A binder for this site on a bacterial plasmid stabilization protein faces mixed chemistry: positively charged arginines and lysines lie among aliphatic and aromatic side chains, across strands, loops and a short helical stretch. Any charge the binder covers loses water and needs something in return.

Target sequence: MPVYTVLWEKGTKHDLKTLGRKAAEHIREAVETKLAHDPRQGKQLQGDFKPPLWSYRTGVYRVIYTITDSELVIWVVRVGHRKEVYRKL

Starting design, a helical minibinder of 93 residues: SPKRKRIRLEVDFQLVIDEMKDILANNEDKALKELLEKLAAGAPAAEQEEIIEEVQKRLEKEGDKELLEEVKELKKLQKAIKKEEKKEEKAQQ

Predicted complex (target, then binder):
Amino acid sequence: MPVYTVLWEKGTKHDLKTLGRKAAEHIREAVETKLAHDPRQGKQLQGDFKPPLWSYRTGVYRVIYTITDSELVIWVVRVGHRKEVYRKL
Amino acid sequence: SPKRKRIRLEVDFQLVIDEMKDILANNEDKALKELLEKLAAGAPAAEQEEIIEEVQKRLEKEGDKELLEEVKELKKLQKAIKKEEKKEEKAQQ
């Protein structure tokens, strides 16, 4: 499989800053070393998004992105913290 | 722009639904899961309100306080999406 180039939208850079340095390092590493090598391991989001949006989980975070196969590009459009829904299990 | 704000809200709406599905992965209430799929597929606003109310009723019966917080977030996002849609409609007039 080809390796995709990861591009980060301006709003996503703000999201990473809000999450903090440790979270940002984790997310960047996961995206660059795993997602970029297999972009479809994520889950395509439902909804009528154009272009289609995908969600990738890593640790307690989610990465929202688009895939452009013709350019071998992943555009990361949002990152965020998963809610800690299992904390009390 | 208003369109970008609405799209981000719609992404958040889908993410809340997806998180609820994760919490409910081992839950045997198939009707509840089907209601969440209807919300994810995109229903007209009035139908979405009815579906969210039914989801809330089922979760209150089960006593799932964590999922009820997710329902509050869904309602908040739905209201915000409606507000942004109205702004877009006025801008086109």

Nothing here is measured; the structures and all effects on binding are a model's predictions. At the start, binder helix 1 makes most of the contacts, with help from helices 2 and 4. Each candidate is made from, and compared with, the best design so far.

The first candidate has leucine in place of Asp18 and aspartate in place of Glu19, both on helix 1. Asp18 forms salt bridges with target Lys43, Arg57 and Arg62, and Glu19 with target Arg62 and Arg82. The result is a predicted gain, and both edits stay. Leu18 rests against target Arg62, which also pairs with binder Asp19. Covering the arginine's hydrocarbon stem while pairing its charge may be worth more than several exposed salt bridges.

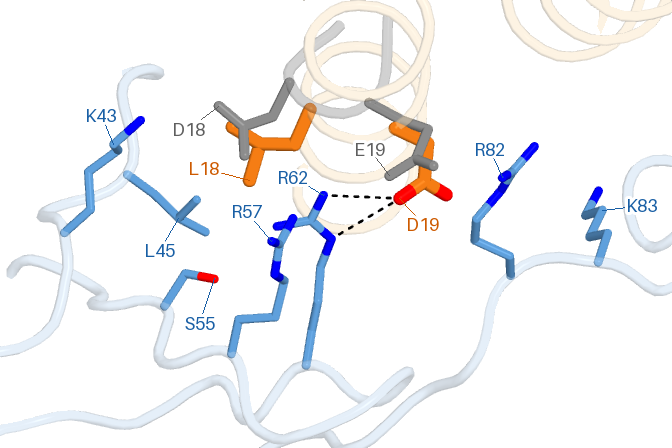
Leucine in place of Asp18 and aspartate in place of Glu19, old side chains gray and new orange, with target residues including Lys43, Arg57, Arg62 and Arg82 in blue. Here and below, any dashes link polar atoms that lie close in one sampled model; some don't hold up in repeat predictions, and the text doesn't count them.

Next come methionine in place of Glu10, glutamate in place of Leu18 and phenylalanine in place of Asp22. On the target, the old residues meet Phe49, Arg62, and both Arg57 and Arg62, respectively. Predicted binding is about level, and the edits are set aside. Met10 still touches target Phe49, while Glu18 and Phe22 find no lasting partner. New packing by binder Gln14 and Leu15 may offset the lost contacts.

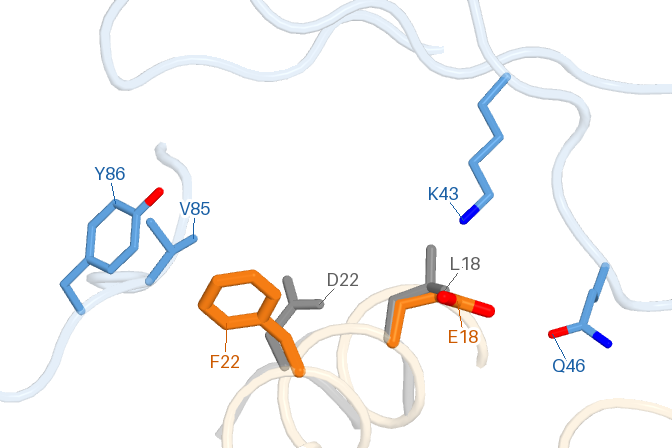
Phenylalanine in place of Asp22 and glutamate in place of Leu18, with the old binder overlaid on the new pose and target Lys43, Gln46, Val85 and Tyr86 drawn.

Methionine in place of Val11 comes with valine in place of Glu66, on helix 4. Val11 lies against target Phe49 and Ile64, while Glu66 only grazes target Lys88. This brings a predicted gain and is carried forward. Met11 reaches target Phe49, Leu53 and Arg78, and binder Val66, Ile23 and Asp64 all engage target Arg87. The longer methionine plausibly fills the nonpolar patch better, though either edit could be responsible.

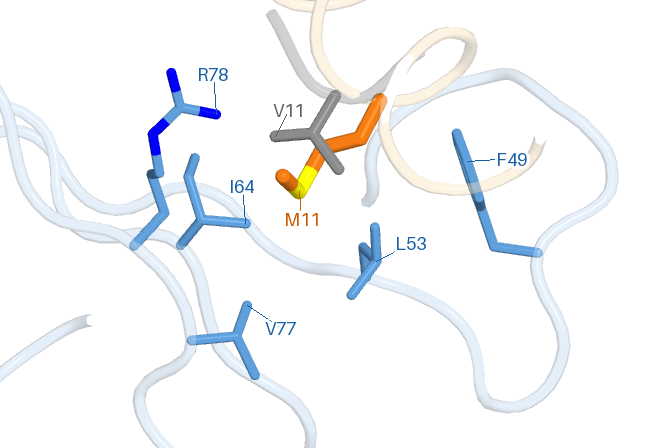
Methionine in place of Val11, among target Phe49, Leu53, Ile64 and Arg78.

The next candidate carries alanine in place of Val16, glutamate in place of Asp22 and, on helix 4, aspartate in place of Glu73. Only Asp22 has steady partners, now pairing with target Arg62 and Arg82 and touching target Glu84. A predicted gain follows, so all three are kept. Glu22 bridges target Arg57, Arg62 and Arg82 together. Its extra methylene probably supplies the reach, despite the like charge of target Glu84 nearby.

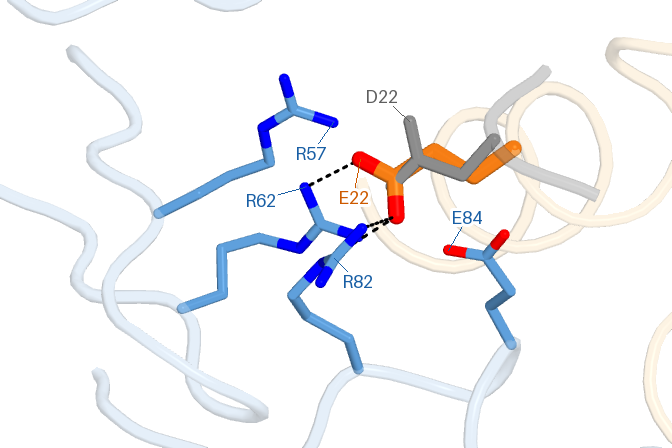
Glutamate in place of Asp22, with target Arg57, Arg62, Arg82 and Glu84.

Early in helix 1, arginine goes in place of Lys5, which has no steady target contact, and glutamine in place of Glu10, which touches target Phe49. The pair is adopted after a predicted gain. The contacts stay the same and do not explain it.

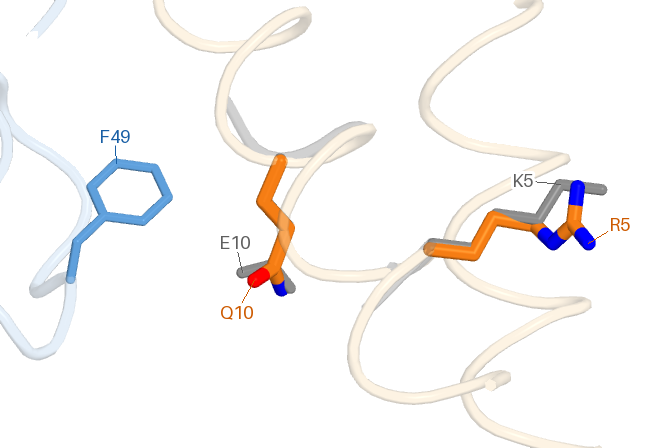
Glutamine in place of Glu10 and arginine in place of Lys5, with target Phe49.

Aspartate in place of Glu22 is tried with glutamate in place of Ile23. Glu22 holds the arginine cluster, and Ile23 lies against target Lys83, Glu84 and Arg87, with a backbone hydrogen bond to the last. The predicted loss is large, and neither edit stays. Asp22 misses target Arg82, while Glu23 pairs with target Arg82 and Lys83. These bridges apparently cannot repay the lost packing and hold on target Arg87.

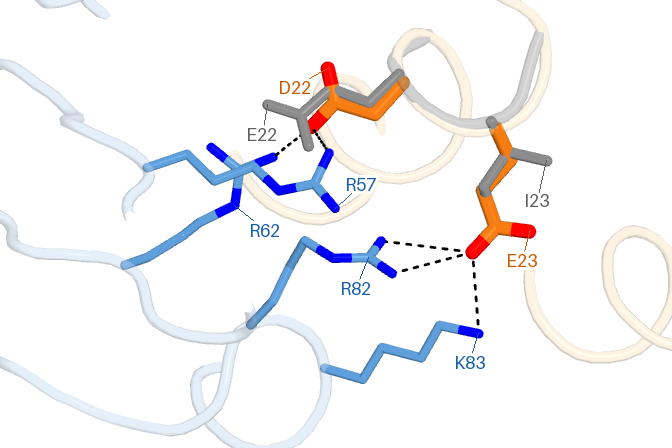
Aspartate in place of Glu22 and glutamate in place of Ile23, overlaid in the new pose with target Arg57, Arg62, Arg82 and Lys83.

Three binder residues that touch target Arg62 change together: phenylalanine in place of Leu18, alanine in place of Asp19 and tyrosine in place of Glu22. A large predicted loss rules them out. The binder cannot be placed reliably, so it is only an inference that the arginines miss the two carboxylates.

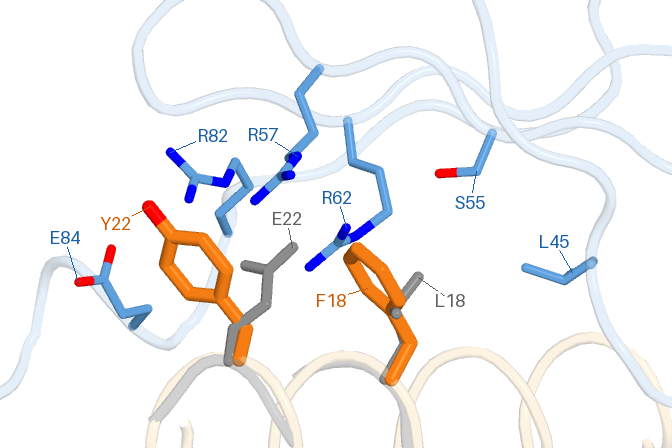
Tyrosine in place of Glu22 and phenylalanine in place of Leu18, laid onto the earlier pose near target Leu45, Arg57, Arg62 and Arg82.

Lysine in place of Gln10, beside target Phe49, now joins aspartate in place of Glu22, at the arginine cluster, and glutamate in place of Ile23, by target Arg87. This candidate is dropped with a large predicted loss. Lys10 keeps the aromatic contact, Asp22 pairs with target Lys43, Arg57 and Arg62, and Glu23 with target Arg82. Plentiful salt bridges again seem a poor exchange for the earlier fit.

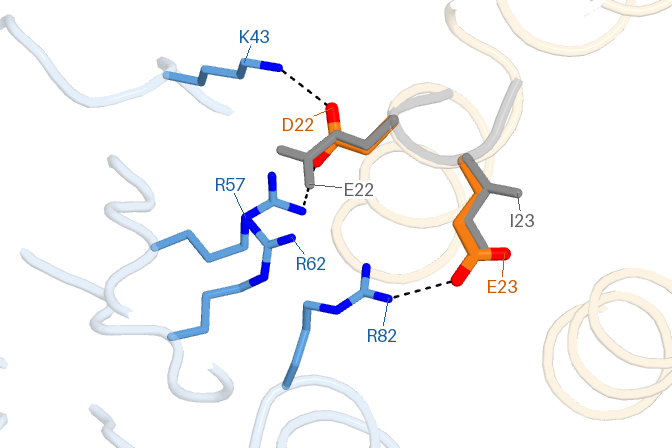
Aspartate in place of Glu22 and glutamate in place of Ile23, overlaid in the new pose with target Lys43, Arg57, Arg62 and Arg82.

Another candidate puts glutamate in place of Ile23, against target Lys83, Glu84 and Arg87, and proline in place of Lys65, which lacks a steady partner. It suffers a large predicted loss and is discarded. Glu23 pairs only with target Lys83. Lost packing may be the cause, or proline may disturb helix 4.

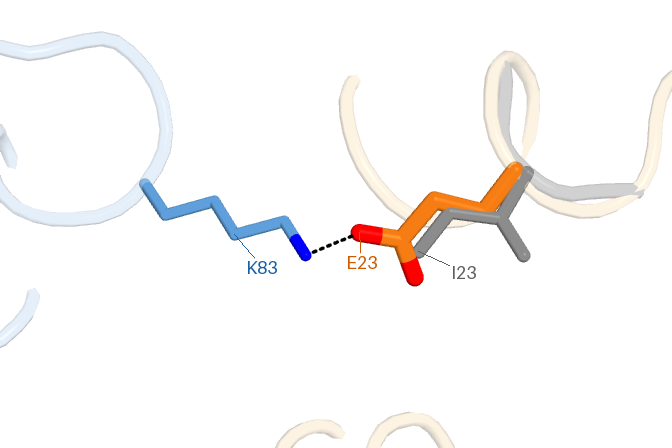
Glutamate in place of Ile23, overlaid in the new pose with target Lys83.

Next are asparagine in place of Gln14, serine in place of Asp19 and asparagine in place of Glu22. Gln14 lines the target loop from Leu45 to Phe49, and both acids pair with arginines. The outcome is a large predicted loss, and nothing is kept. No dependable pose emerges; neutral polar groups may be weak substitutes for the charges.

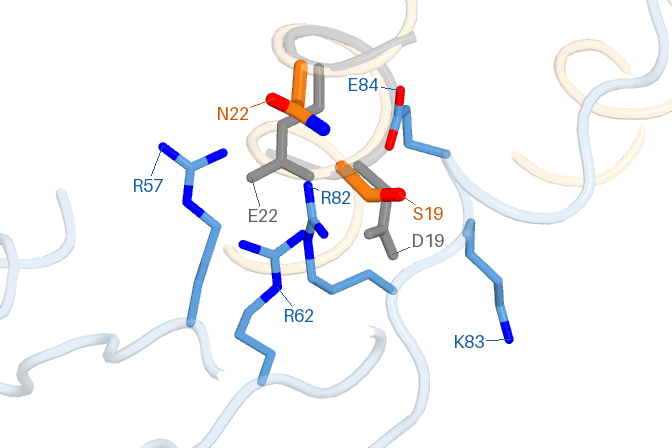
Asparagine in place of Glu22 and serine in place of Asp19, laid onto the earlier pose with target Arg57, Arg62, Arg82 and Lys83.

Isoleucine in place of Leu18 and leucine in place of Glu22 alter the packing against target Arg62 and the bridges to the cluster. They yield a large predicted loss and are left behind. The pose is uncertain, but leucine cannot pair with arginine, a likely cost.

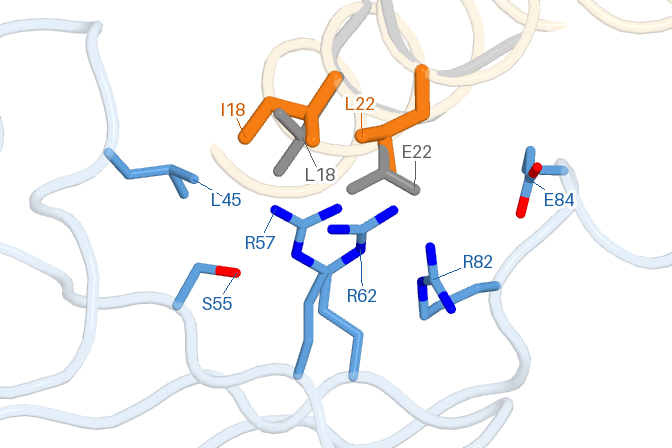
Leucine in place of Glu22 and isoleucine in place of Leu18, laid onto the earlier pose with target Leu45, Arg57, Arg62 and Arg82.

The following candidate has glutamine in place of Leu18, tyrosine in place of Glu22 and glutamine in place of Ile23. Together the old residues cover the cluster and target Lys83, Glu84 and Arg87. With a large predicted loss, it goes no further. Gln18 and Tyr22 merely brush the target, while Gln23 meets target Glu84 and Val85. The cluster probably lacks enough countercharge.

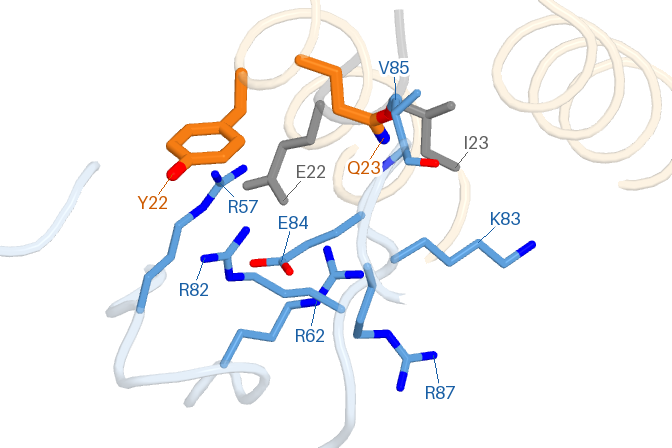
Tyrosine in place of Glu22 and glutamine in place of Ile23, with target Arg57, Arg82, Glu84 and Val85.

Alanine in place of Glu22 accompanies glutamine in place of Asp64 and leucine in place of Val66. Glu22 bridges the cluster, loop residue Asp64 pairs with target Arg87, and Val66 now touches target Tyr86. A large predicted loss leaves the best design so far unchanged. There is no trustworthy pose to read, though removing two paired acids is a plausible cause.

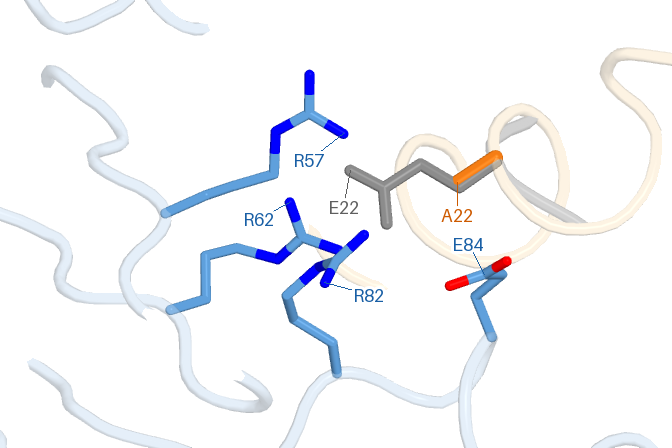
Alanine in place of Glu22, laid onto the earlier pose with target Arg57, Arg62, Arg82 and Glu84.

Histidine in place of Gln10, against target Phe49, is combined with aspartate in place of Glu22, at the cluster. The pair is rejected on a large predicted loss. His10 keeps its neighbour, but Asp22 bridges only target Arg62, suggesting that length matters as well as charge.

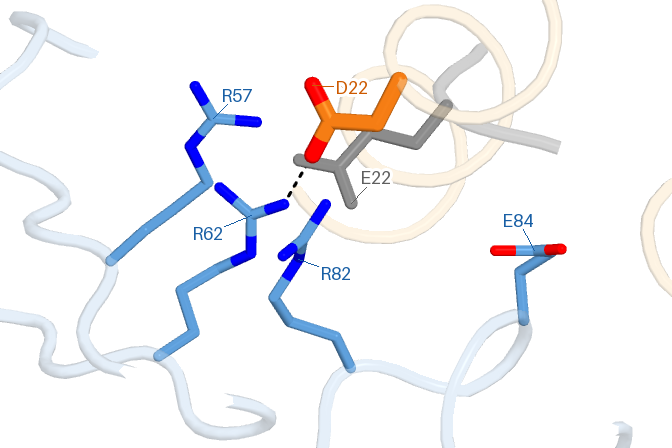
Aspartate in place of Glu22, with target Arg57, Arg62, Arg82 and Glu84.

Aspartate in place of the arginine-bridging Glu22 then comes with valine in place of Met11, which touches target Phe49, Leu53, Ile64 and Arg78. These reversions cause a large predicted loss and are not retained. Val11 reaches only target Phe49, and Asp22 pairs only with target Arg62. Both side chains appear too short.

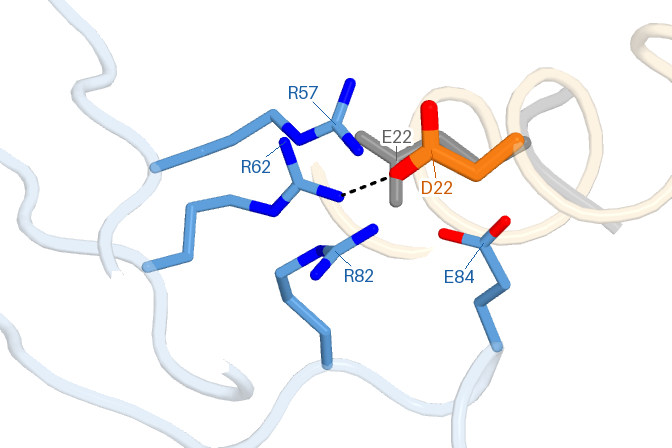
Aspartate in place of Glu22, beside target Arg57, Arg62, Arg82 and Glu84.

A further candidate has asparagine in place of Asp12, glutamine in place of Lys21 and glutamate in place of Val66. Asp12 pairs with target Arg78, Lys21 hydrogen-bonds to target Gln46, and Val66 touches target Tyr86. The edits give a predicted gain and are kept. In a shifted pose, Asn12 hydrogen-bonds to target Arg78 and the backbone of target Tyr86 and Lys88. Glu66 bridges target Arg82 and Lys83, while Gln21 has no steady partner. An amide can both donate and accept hydrogen bonds, which may help, but no edit is isolated.

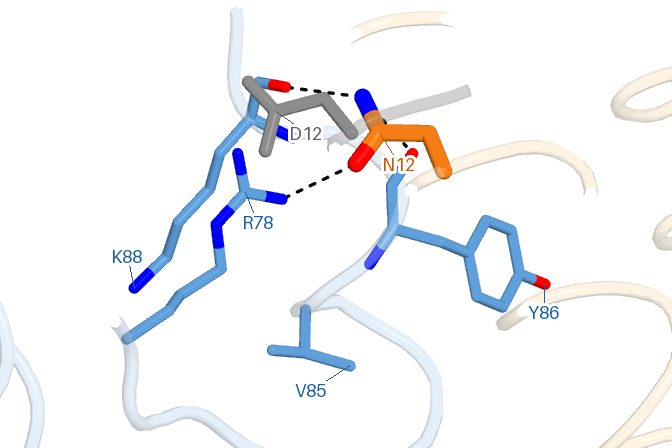
Asparagine in place of Asp12, with target Arg78, Val85, Tyr86 and Lys88.

That candidate is the best overall, with a confidently modelled interface and a large predicted gain over the start: SPKRRRIRLQMNFQLAILDMQEILANNEDKALKELLEKLAAGAPAAEQEEIIEEVQKRLEKEGDKELLEEVKDLKKLQKAIKKEEKKEEKAQQ

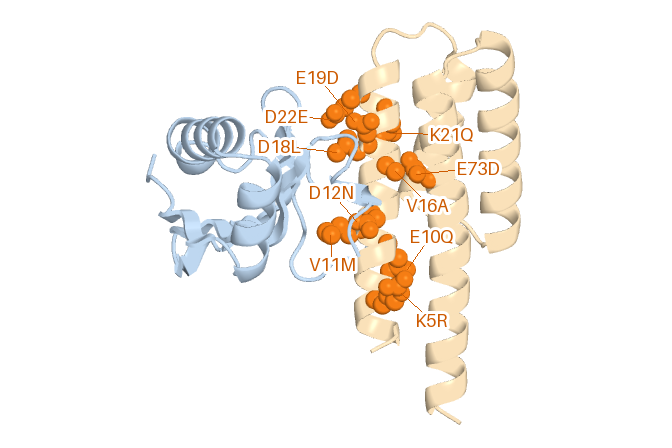
The final complex, target pale blue and binder pale orange, with side chains that differ from the start as orange spheres.

The predictions favor a helix that is nonpolar where it crosses the target's hydrophobic patch and acidic where it meets the arginines. Binder position 11 suits a long nonpolar side chain against target Phe49 and Leu53, while binder Leu15 covers target Leu45, Ile64 and Tyr86. Binder Leu18 rests on target Arg62, and binder Asp19 and Glu22 between them pair with target Arg57, Arg62 and Arg82. In the final pose, an amide at binder position 12 and an acid at 66 engage the target's C-terminal stretch, although valine at 66 belongs to an earlier gain.

The predictions disfavor shortening or neutralizing binder Glu22. Every candidate that replaces it shows a large predicted loss, even though one replacing the earlier Asp22 holds level. They also disfavor neutral residues at binder position 19 and glutamate or glutamine at 23, and they do not reward salt bridges for their number alone. Because the edits always come in groups, each preference remains an inference.